The target is the S1 motif domain-containing protein from Thermosediminibacteraceae.

Target sequence: MDELYSGLNRIRGRIIEVTERDVKIEFKGRMGMLRVPLRMLISDRHPSEGDEVELMMSYVTLINDGRS

Starting antibody Fv, with heavy (HC) and light (LC) chains each numbered sequentially: VH: QVQLQQPGADLVRPGVSVKLSCKASGYTSEFDVFNWVKQRPGQGLEWIGMILQVLNVARLSQKFKDKATLTVDKSSSTAYMQLSSPTSEDSAVYYCARMEVETFALLYWGQGTLVTVSA VL: DIVLTQSPASLTVSLGQRATISCRASKSVYDDGYNYMEWYQQKPGQPPKLLIYRGSTLQSGIPARFSGSGSRTDFTLTINPVEADDVATYYCQQSGYMHPTFGGGTKLEIK

Predicted complex (target, then binder):
């Protein structure tokens, strides 16, 4: 189990929009933007624009091996 | 598969904080999200909050933000809920449950801890 | 918070009949192709047991006589046919917003 999560990185972003259903998160560089439903946000308060957030991310892989 | 173990009962005097435990075993992950649910005798279910194990970050309902404190011990896969300044209104069964990541449903439940706050 | 209103509060049916339990949400729980509404069964002295998730998907191991239907704000749990083992309290729960909430419960009894 721990090895499946080995190498996870914290990716920091900033909330730039809050709706009643989701937040829009801006990341630096090529990471771009991510819209995340509020049910996936763990916070002790309601999010606001300007709030910093983080997520845990690993490598991105192609689903169909051998195609590259 | 997943088992959530809770003590069966806890007798508490008013004003003396109590810390409830929920130990997960079986298929566990540092990304598990533990939920806590209150049920007073003969009453319905009331969501208290949740905690993400890997980051020890909690979300609490507005009603419980000054009553409950959620923590987790990652090394033992044990979630805790502390009730501050208990009163008779806090007498209830307290369940822990694990939220499924894809569905957000509460699939695995502990047997609950009966907290009795007596005078 | 999203208020879930269950009706009826209690229900008595005969063995072999259909039981229908309603849950209405104060706001839509539909998002990204799914309705984030769950149904739980709770027998006295036991924890709740997940029956239905995403409004209509039957949890593994749950008998097919349980079904969920509805969309957005209006949801129904149907038990058909009702068996003796179904005596319990049933709760809906929305999981689509930041704070999950439960309905008030519906107690099912058999004549």
């Amino acid at each position: 189990m721990d090895e499946l999560y080995s190498g996870l990185n914290r990716i920091r972003g900033r909330i730039i929009e809050v709706t009643e259903r989701d937040v829009k998160i801006e990341f630096k560089g090529r990471m771009g933007m991510l819209r995340v439903p509020l049910r996936m946000l763990i916070s002790d308060r309601h999010p606001s624009e300007g709030d910093e957030v983080e997520l845990m991310m690993s490598y991105v892989t192609l689903i169909n091996d051998g195609r590259s | 598969q997943v088992q959530l173990q809770q003590p069966g009962a806890d007798l508490v005097r008013p004003g003396v904080s109590v810390k409830l435990s929920c130990k997960a075993s079986g298929y566990t992950s540092e990304f598990d999200v533990f939920n806590w649910v209150k049920q007073r005798p003969g009453q319905g279910l009331e969501w208290i909050g949740m905690i993400l194990q890997v980051l020890n970050v909690a979300r609490l309902s507005q009603k419980f933000k000054d009553k409950a404190t959620l923590t987790v011990d990652k090394s033992s896969s044990t979630a805790y809920m502390q009730l501050s300044s208990p009163t008779s209104e806090d007498s209830a069964v307290y369940y822990c449950a694990r939220m499924e990541v894809e569905t957000f449903a509460l699939l695995y439940w502990g047997q609950g801890t009966l907290v009795t706050v007596s005078a | 918070d999203i208020v879930l209103t269950q009706s009826p509060a209690s229900l008595t049916v005969s063995l072999g009949q259909r039981a229908t339990i309603s849950c209405r949400a104060s706001k839509s729980v539909y998002d990204d192709g799914y309705n984030y509404m769950e149904w739980y069964q709770q027998k006295p002295g036991q924890p709740p047991k997940l029956l239905i998730y995403r409004g209509s998907t039957l949890q593994s191991g749950i008998p097919a006589r349980f079904s969920g239907s509805g969309s957005r704000t209006d949801f129904t749990l149907t038990i058909n046919p009702v068996e003796a083992d179904d005596v319990a309290t049933y709760y809906c729960q929305q999981s689509g917003y930041m704070h999950p909430t439960f309905g008030g419960g519906t107690k099912l009894e058999i004549k």

All structures and binding effects described here are computed predictions, and none has been measured.

## Step 1

The starting design receives tyrosine in place of HC Phe31, glutamine in place of HC Phe104, threonine in place of LC Asp31 and leucine in place of LC Tyr36. It is predicted to bind far more weakly. No reliable complex emerges, perhaps because three of the original residues engage target Arg39, Asp31 through a salt bridge.

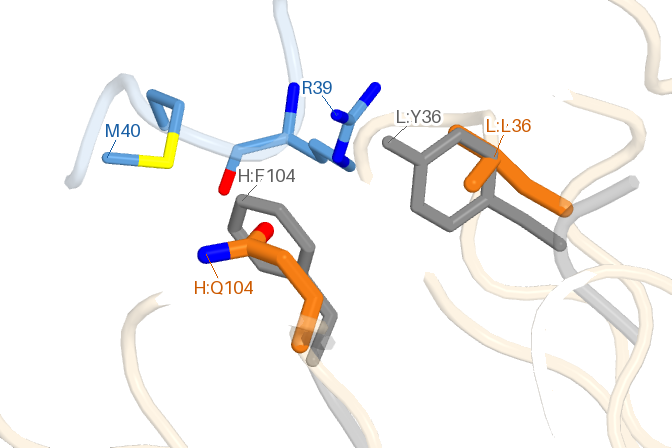
HC Phe104Gln and LC Tyr36Leu near target Arg39 and Met40, with old side chains gray, new ones orange and target residues blue. Each close-up shows one of several predicted models, with close polar atoms joined by dashes; the text goes by what most predictions agree on, which may be fewer bonds.

## Step 2

With tryptophan in place of HC Phe31, leucine in place of LC Ser28 and aspartate in place of LC Tyr97, predicted binding is weaker. The new contacts are uncertain. Phe31 normally rests against target Tyr5, Leu8 and Met56, and Tyr97 hydrogen-bonds to target Arg21, so either site may suffer.

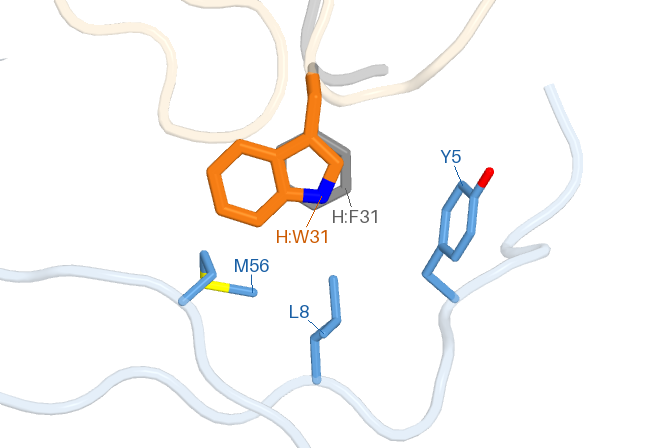
HC Phe31Trp near target Tyr5, Leu8 and Met56.

## Step 3

Isoleucine in place of HC Ser29 leaves predicted binding essentially unchanged and is not kept. Neither residue consistently touches the target, although HC Ala58 loses its backbone hydrogen bond with target Asp44.

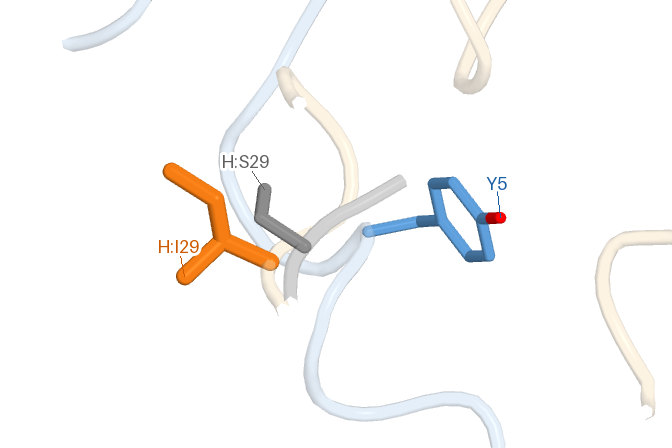
HC Ser29Ile near target Tyr5.

## Step 4

This step puts aspartate in place of HC Glu30, alanine in place of HC Phe104 and phenylalanine in place of both LC Tyr30 and LC Gly96. The variant is predicted to bind far more weakly. Its placement is unreliable, but alanine probably cannot reproduce the ring's packing against target Arg39 and Met40, and bulk at 96 may crowd Arg39.

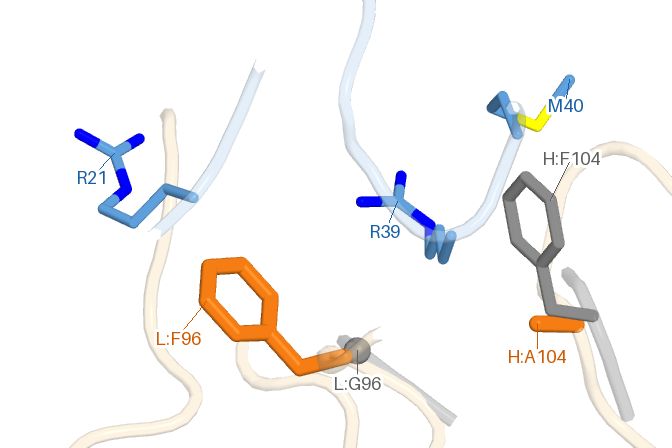
LC Gly96Phe and HC Phe104Ala near target Arg21, Arg39 and Met40.

## Step 5

Isoleucine in place of HC Phe31, threonine in place of HC Ala58 and proline in place of LC His99 greatly weaken predicted binding. No dependable structure results. Isoleucine may sacrifice aromatic packing, while proline could distort CDR-L3 even though His99 makes no lasting target contact.

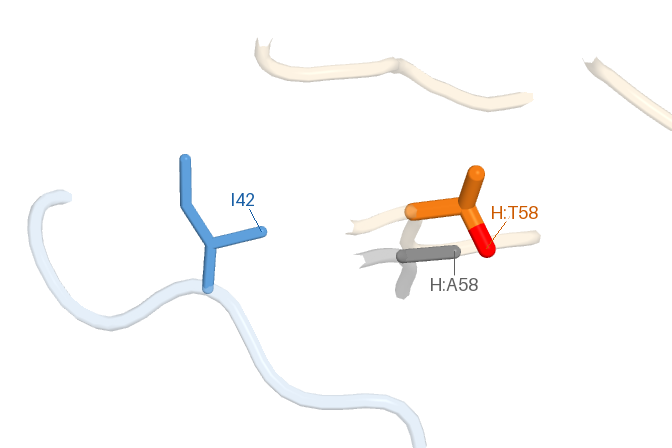
HC Ala58Thr near target Ile42.

## Step 6

The replacements are leucine in place of HC Thr28, histidine in place of HC Arg59, aspartate in place of LC Tyr97 and isoleucine in place of LC Met98. Predicted binding falls sharply. The geometry is uncertain, but histidine is probably too short to reproduce arginine's hydrogen bonds to the backbone of target Leu38, Arg39 and Leu41.

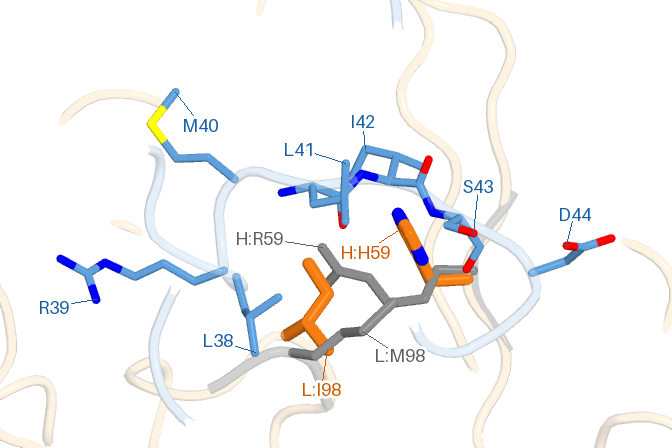
HC Arg59His and LC Met98Ile, superimposed on the earlier design's pose, near target Leu38 to Asp44.

## Step 7

Given isoleucine in place of HC Phe31, threonine in place of HC Ala58 and methionine in place of HC Phe104, the design is predicted to bind about as tightly as before. Isoleucine only grazes target Leu8, but threonine and methionine preserve their predecessors' contacts. This points to proline as the liability in step 5, unless methionine compensates here. The starting design stays.

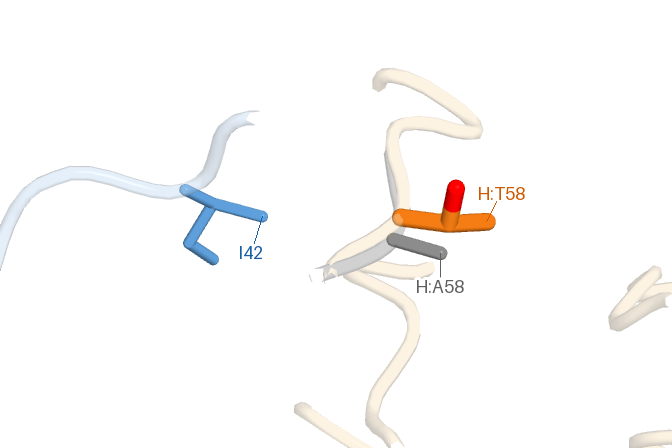
HC Ala58Thr beside target Ile42.

## Step 8

With phenylalanine in place of HC Leu55, the antibody is predicted to bind more tightly and becomes the best design so far. Leucine only brushes target Glu54, whereas the ring lies against target Arg10, Glu54, Leu55 and Met56. Its broad face probably covers surface that leucine leaves exposed.

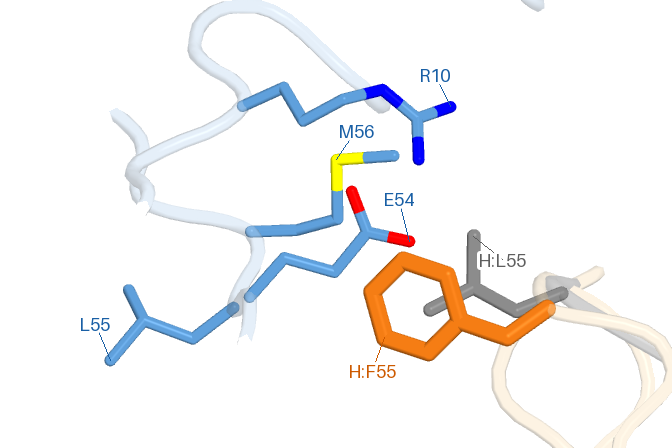
HC Leu55Phe near target Arg10, Glu54, Leu55 and Met56.

## Step 9

Aspartate in place of HC Phe55, leucine in place of LC Lys27 and glutamate in place of LC Asp31 make predicted binding far weaker. The complex cannot be modelled confidently. Likely costs include the lost ring and the removal of lysine's salt bridge with target Glu20.

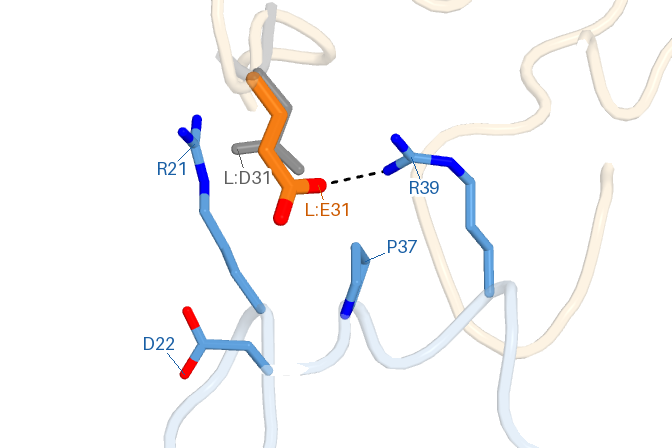
LC Asp31Glu near target Arg21, Asp22, Pro37 and Arg39.

## Step 10

A variant with arginine in place of HC Leu52, proline in place of LC Ser95 and leucine in place of LC Tyr97 is predicted to bind far more weakly. Its contacts are unresolved. Arginine may suit hydrophobic target Ile42 poorly, and leucine's side chain cannot replace tyrosine's hydrogen bond to target Arg21.

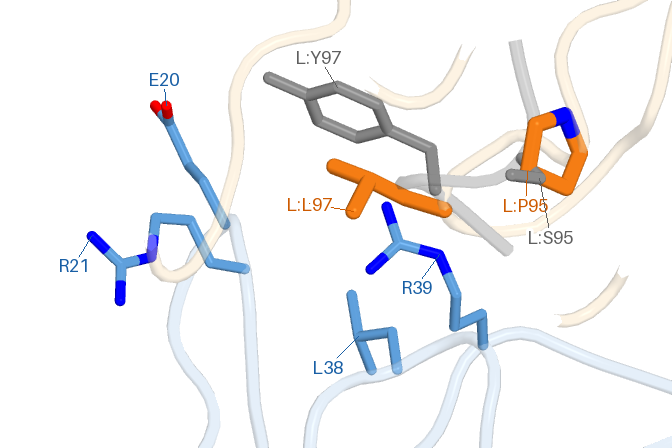
LC Tyr97Leu and Ser95Pro near target Glu20, Arg21, Leu38 and Arg39.

## Step 11

Tyrosine in place of HC Phe31, alone, weakens predicted binding. In the best design so far phenylalanine contacts target Met56, while tyrosine also reaches target Leu8, so the contacts do not explain the loss. The hydroxyl may be costly to bury.

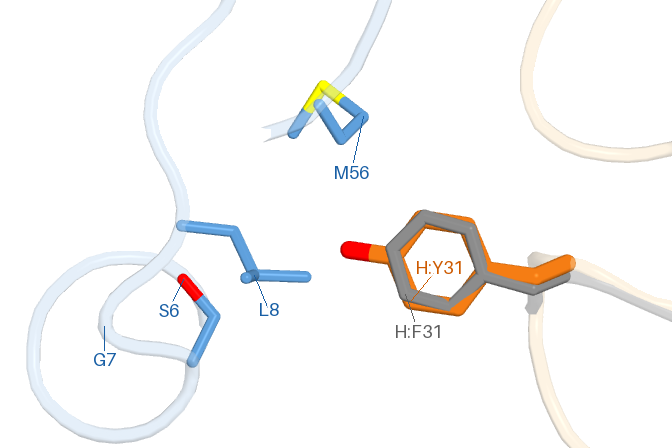
HC Phe31Tyr near target Leu8 and Met56.

## Step 12

With alanine in place of HC Val57, proline in place of HC Val101 and aspartate in place of LC Gly96, the design is predicted to bind more tightly. All three carry forward. Aspartate keeps glycine's backbone hydrogen bond to target Arg39 and adds salt bridges with target Arg21 and Arg39. Alanine scarcely touches the target and proline makes no steady contact, so charge pairing is the likeliest cause, though it is not isolated.

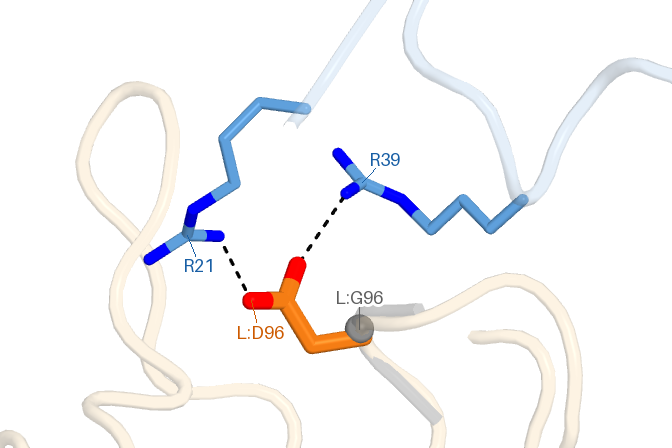
LC Gly96Asp near target Arg21 and Arg39.

## Step 13

Proline in place of HC Gln53 makes little difference to predicted binding and is set aside. Neither residue holds a target contact, although HC Ala57 settles against target Ile42.

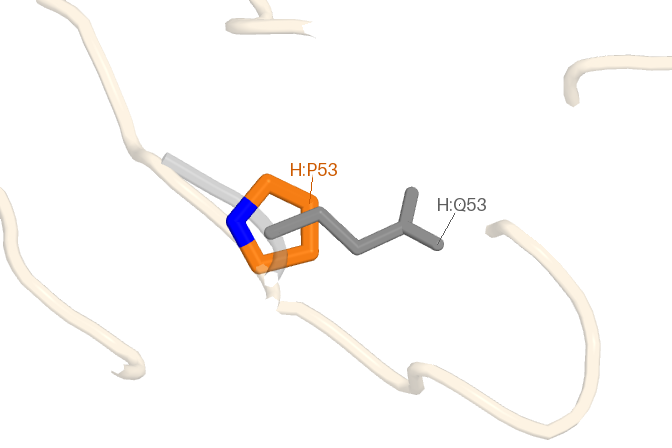
HC Gln53Pro, with no target residue close enough to draw.

## Step 14

This step places isoleucine in place of HC Leu52, tyrosine in place of HC Phe55, glycine in place of LC Lys27 and aspartate in place of LC Ser28. The result is predicted to bind more weakly. Tyrosine gains a hydrogen bond to the backbone of target Met56 but gives up packing with target Arg10 and Leu55. The loss of lysine's salt bridge to target Glu20 may also contribute.

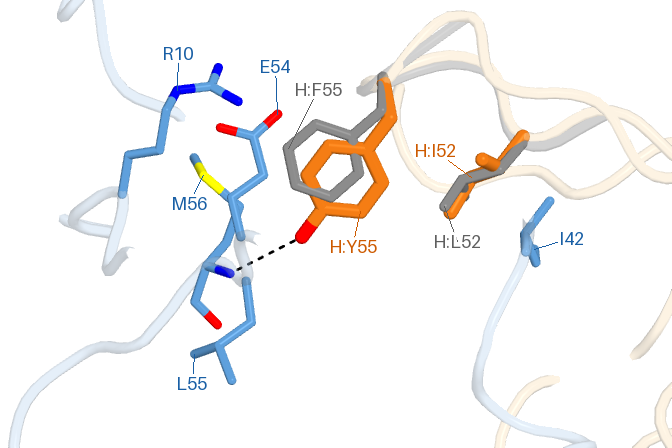
HC Phe55Tyr and Leu52Ile near target Arg10, Ile42 and Glu54 to Met56.

## Step 15

Tyrosine in place of HC Phe31, glutamine in place of HC Arg59, valine in place of LC Ser95 and threonine in place of LC Asp96 weaken predicted binding. Glutamine trades arginine's hydrogen bonds for one to the backbone of target Ser43, and threonine loses aspartate's salt bridges. Since Tyr31 is unfavorable alone, the cost of these losses is unclear.

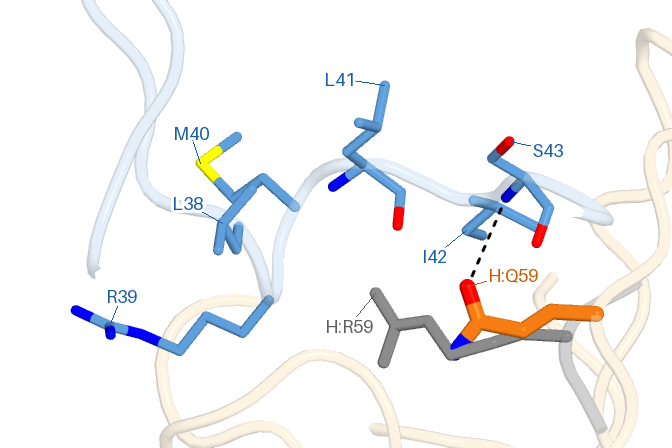
HC Arg59Gln near target Leu38 to Ser43.

## Step 16

With isoleucine in place of HC Leu52, tyrosine in place of HC Phe104 and leucine in place of LC Ser95, the antibody is predicted to bind far more weakly. Each position keeps its target partners. LC Asp96 loses its backbone hydrogen bond to target Arg39, but this hardly explains so large a drop.

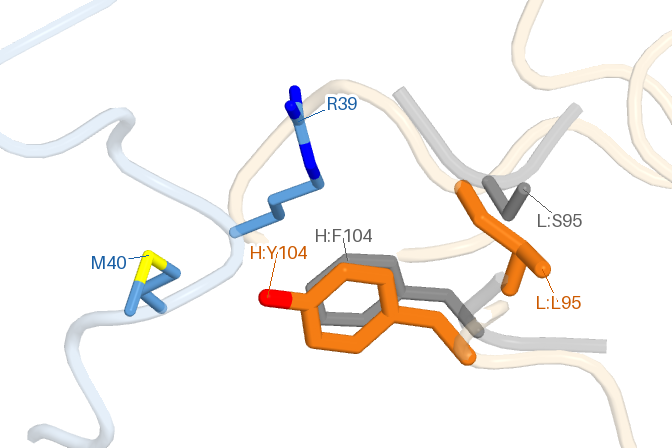
HC Phe104Tyr and LC Ser95Leu near target Arg39 and Met40.

## Step 17

The replacements are phenylalanine in place of HC Thr28, proline in place of HC Gln53, threonine in place of HC Ala58 and phenylalanine in place of LC Tyr36. This variant is predicted to bind more tightly, and all four are kept. Threonine adds a side-chain hydrogen bond to target Asp44 and backbone pairing with target Ser43, a plausible but unproven source of the gain. Phe36 still lies against target Arg39 without tyrosine's hydrogen bond, while Phe28 and Pro53 make no lasting target contact.

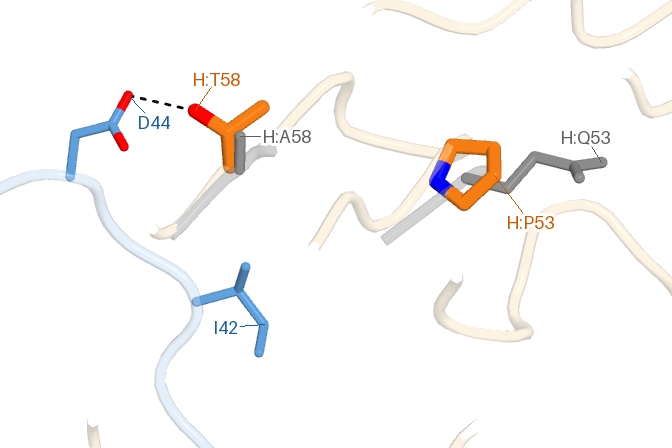
HC Ala58Thr and Gln53Pro with target Ile42 and Asp44.

## Step 18

Lysine in place of both HC Ser29 and LC Asp32, tryptophan in place of HC Phe31 and tyrosine in place of HC Phe104 give weaker predicted binding. Tryptophan keeps target Leu8 but exchanges target Tyr5 and Met56 for Leu4, suggesting a poorer fit. LC Lys27 also loses its salt bridge with target Glu20.

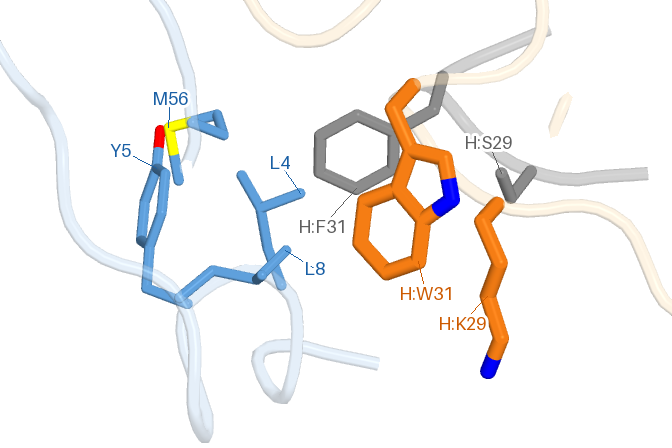
HC Phe31Trp and Ser29Lys near target Leu4, Tyr5, Leu8 and Met56.

## What the predictions favor

The best design overall combines steps 8, 12 and 17. It is predicted to bind far more tightly than the starting antibody, and its interface is modelled with moderate confidence.

Final sequence: VH: QVQLQQPGADLVRPGVSVKLSCKASGYFSEFDVFNWVKQRPGQGLEWIGMILPVFNATRLSQKFKDKATLTVDKSSSTAYMQLSSPTSEDSAVYYCARMEPETFALLYWGQGTLVTVSA VL: DIVLTQSPASLTVSLGQRATISCRASKSVYDDGYNFMEWYQQKPGQPPKLLIYRGSTLQSGIPARFSGSGSRTDFTLTINPVEADDVATYYCQQSDYMHPTFGGGTKLEIK

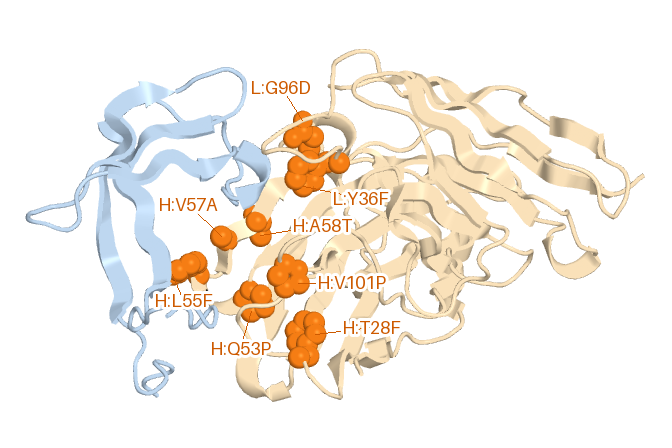
The final complex, with the target pale blue, the binder pale orange and side chains that differ from the start as orange spheres.

On the heavy chain, the predictions favor phenylalanine at HC 31, against target Tyr5, Leu8 and Met56, and at HC 55, against target Arg10 and Glu54 to Met56. Single replacements support both preferences. Nonpolar HC Met50, Leu52 and Ala57 surround target Ile42, HC Thr58 hydrogen-bonds to target Ser43 and Asp44, and the long HC Arg59 reaches the backbone of target Leu38, Arg39 and Leu41. HC 104 appears to need a large nonpolar side chain, phenylalanine or possibly methionine, against target Arg39 and Met40.

On the light chain, they favor acidic and aromatic residues around target Arg21 and Arg39: LC Asp31 and Asp96 for salt bridges, and LC Phe36 and Tyr97 for packing. LC Lys27 complements target Glu20, and LC Met98 covers target Leu38 and Pro47.

The predictions disfavor tyrosine at HC 31. Less certainly, because the replacements come in groups, they also disfavor tryptophan there, small or polar residues at HC 104, polar groups at HC 55, shortening HC Arg59, removing LC Tyr97 or the salt bridges, and proline at LC 95 or 99.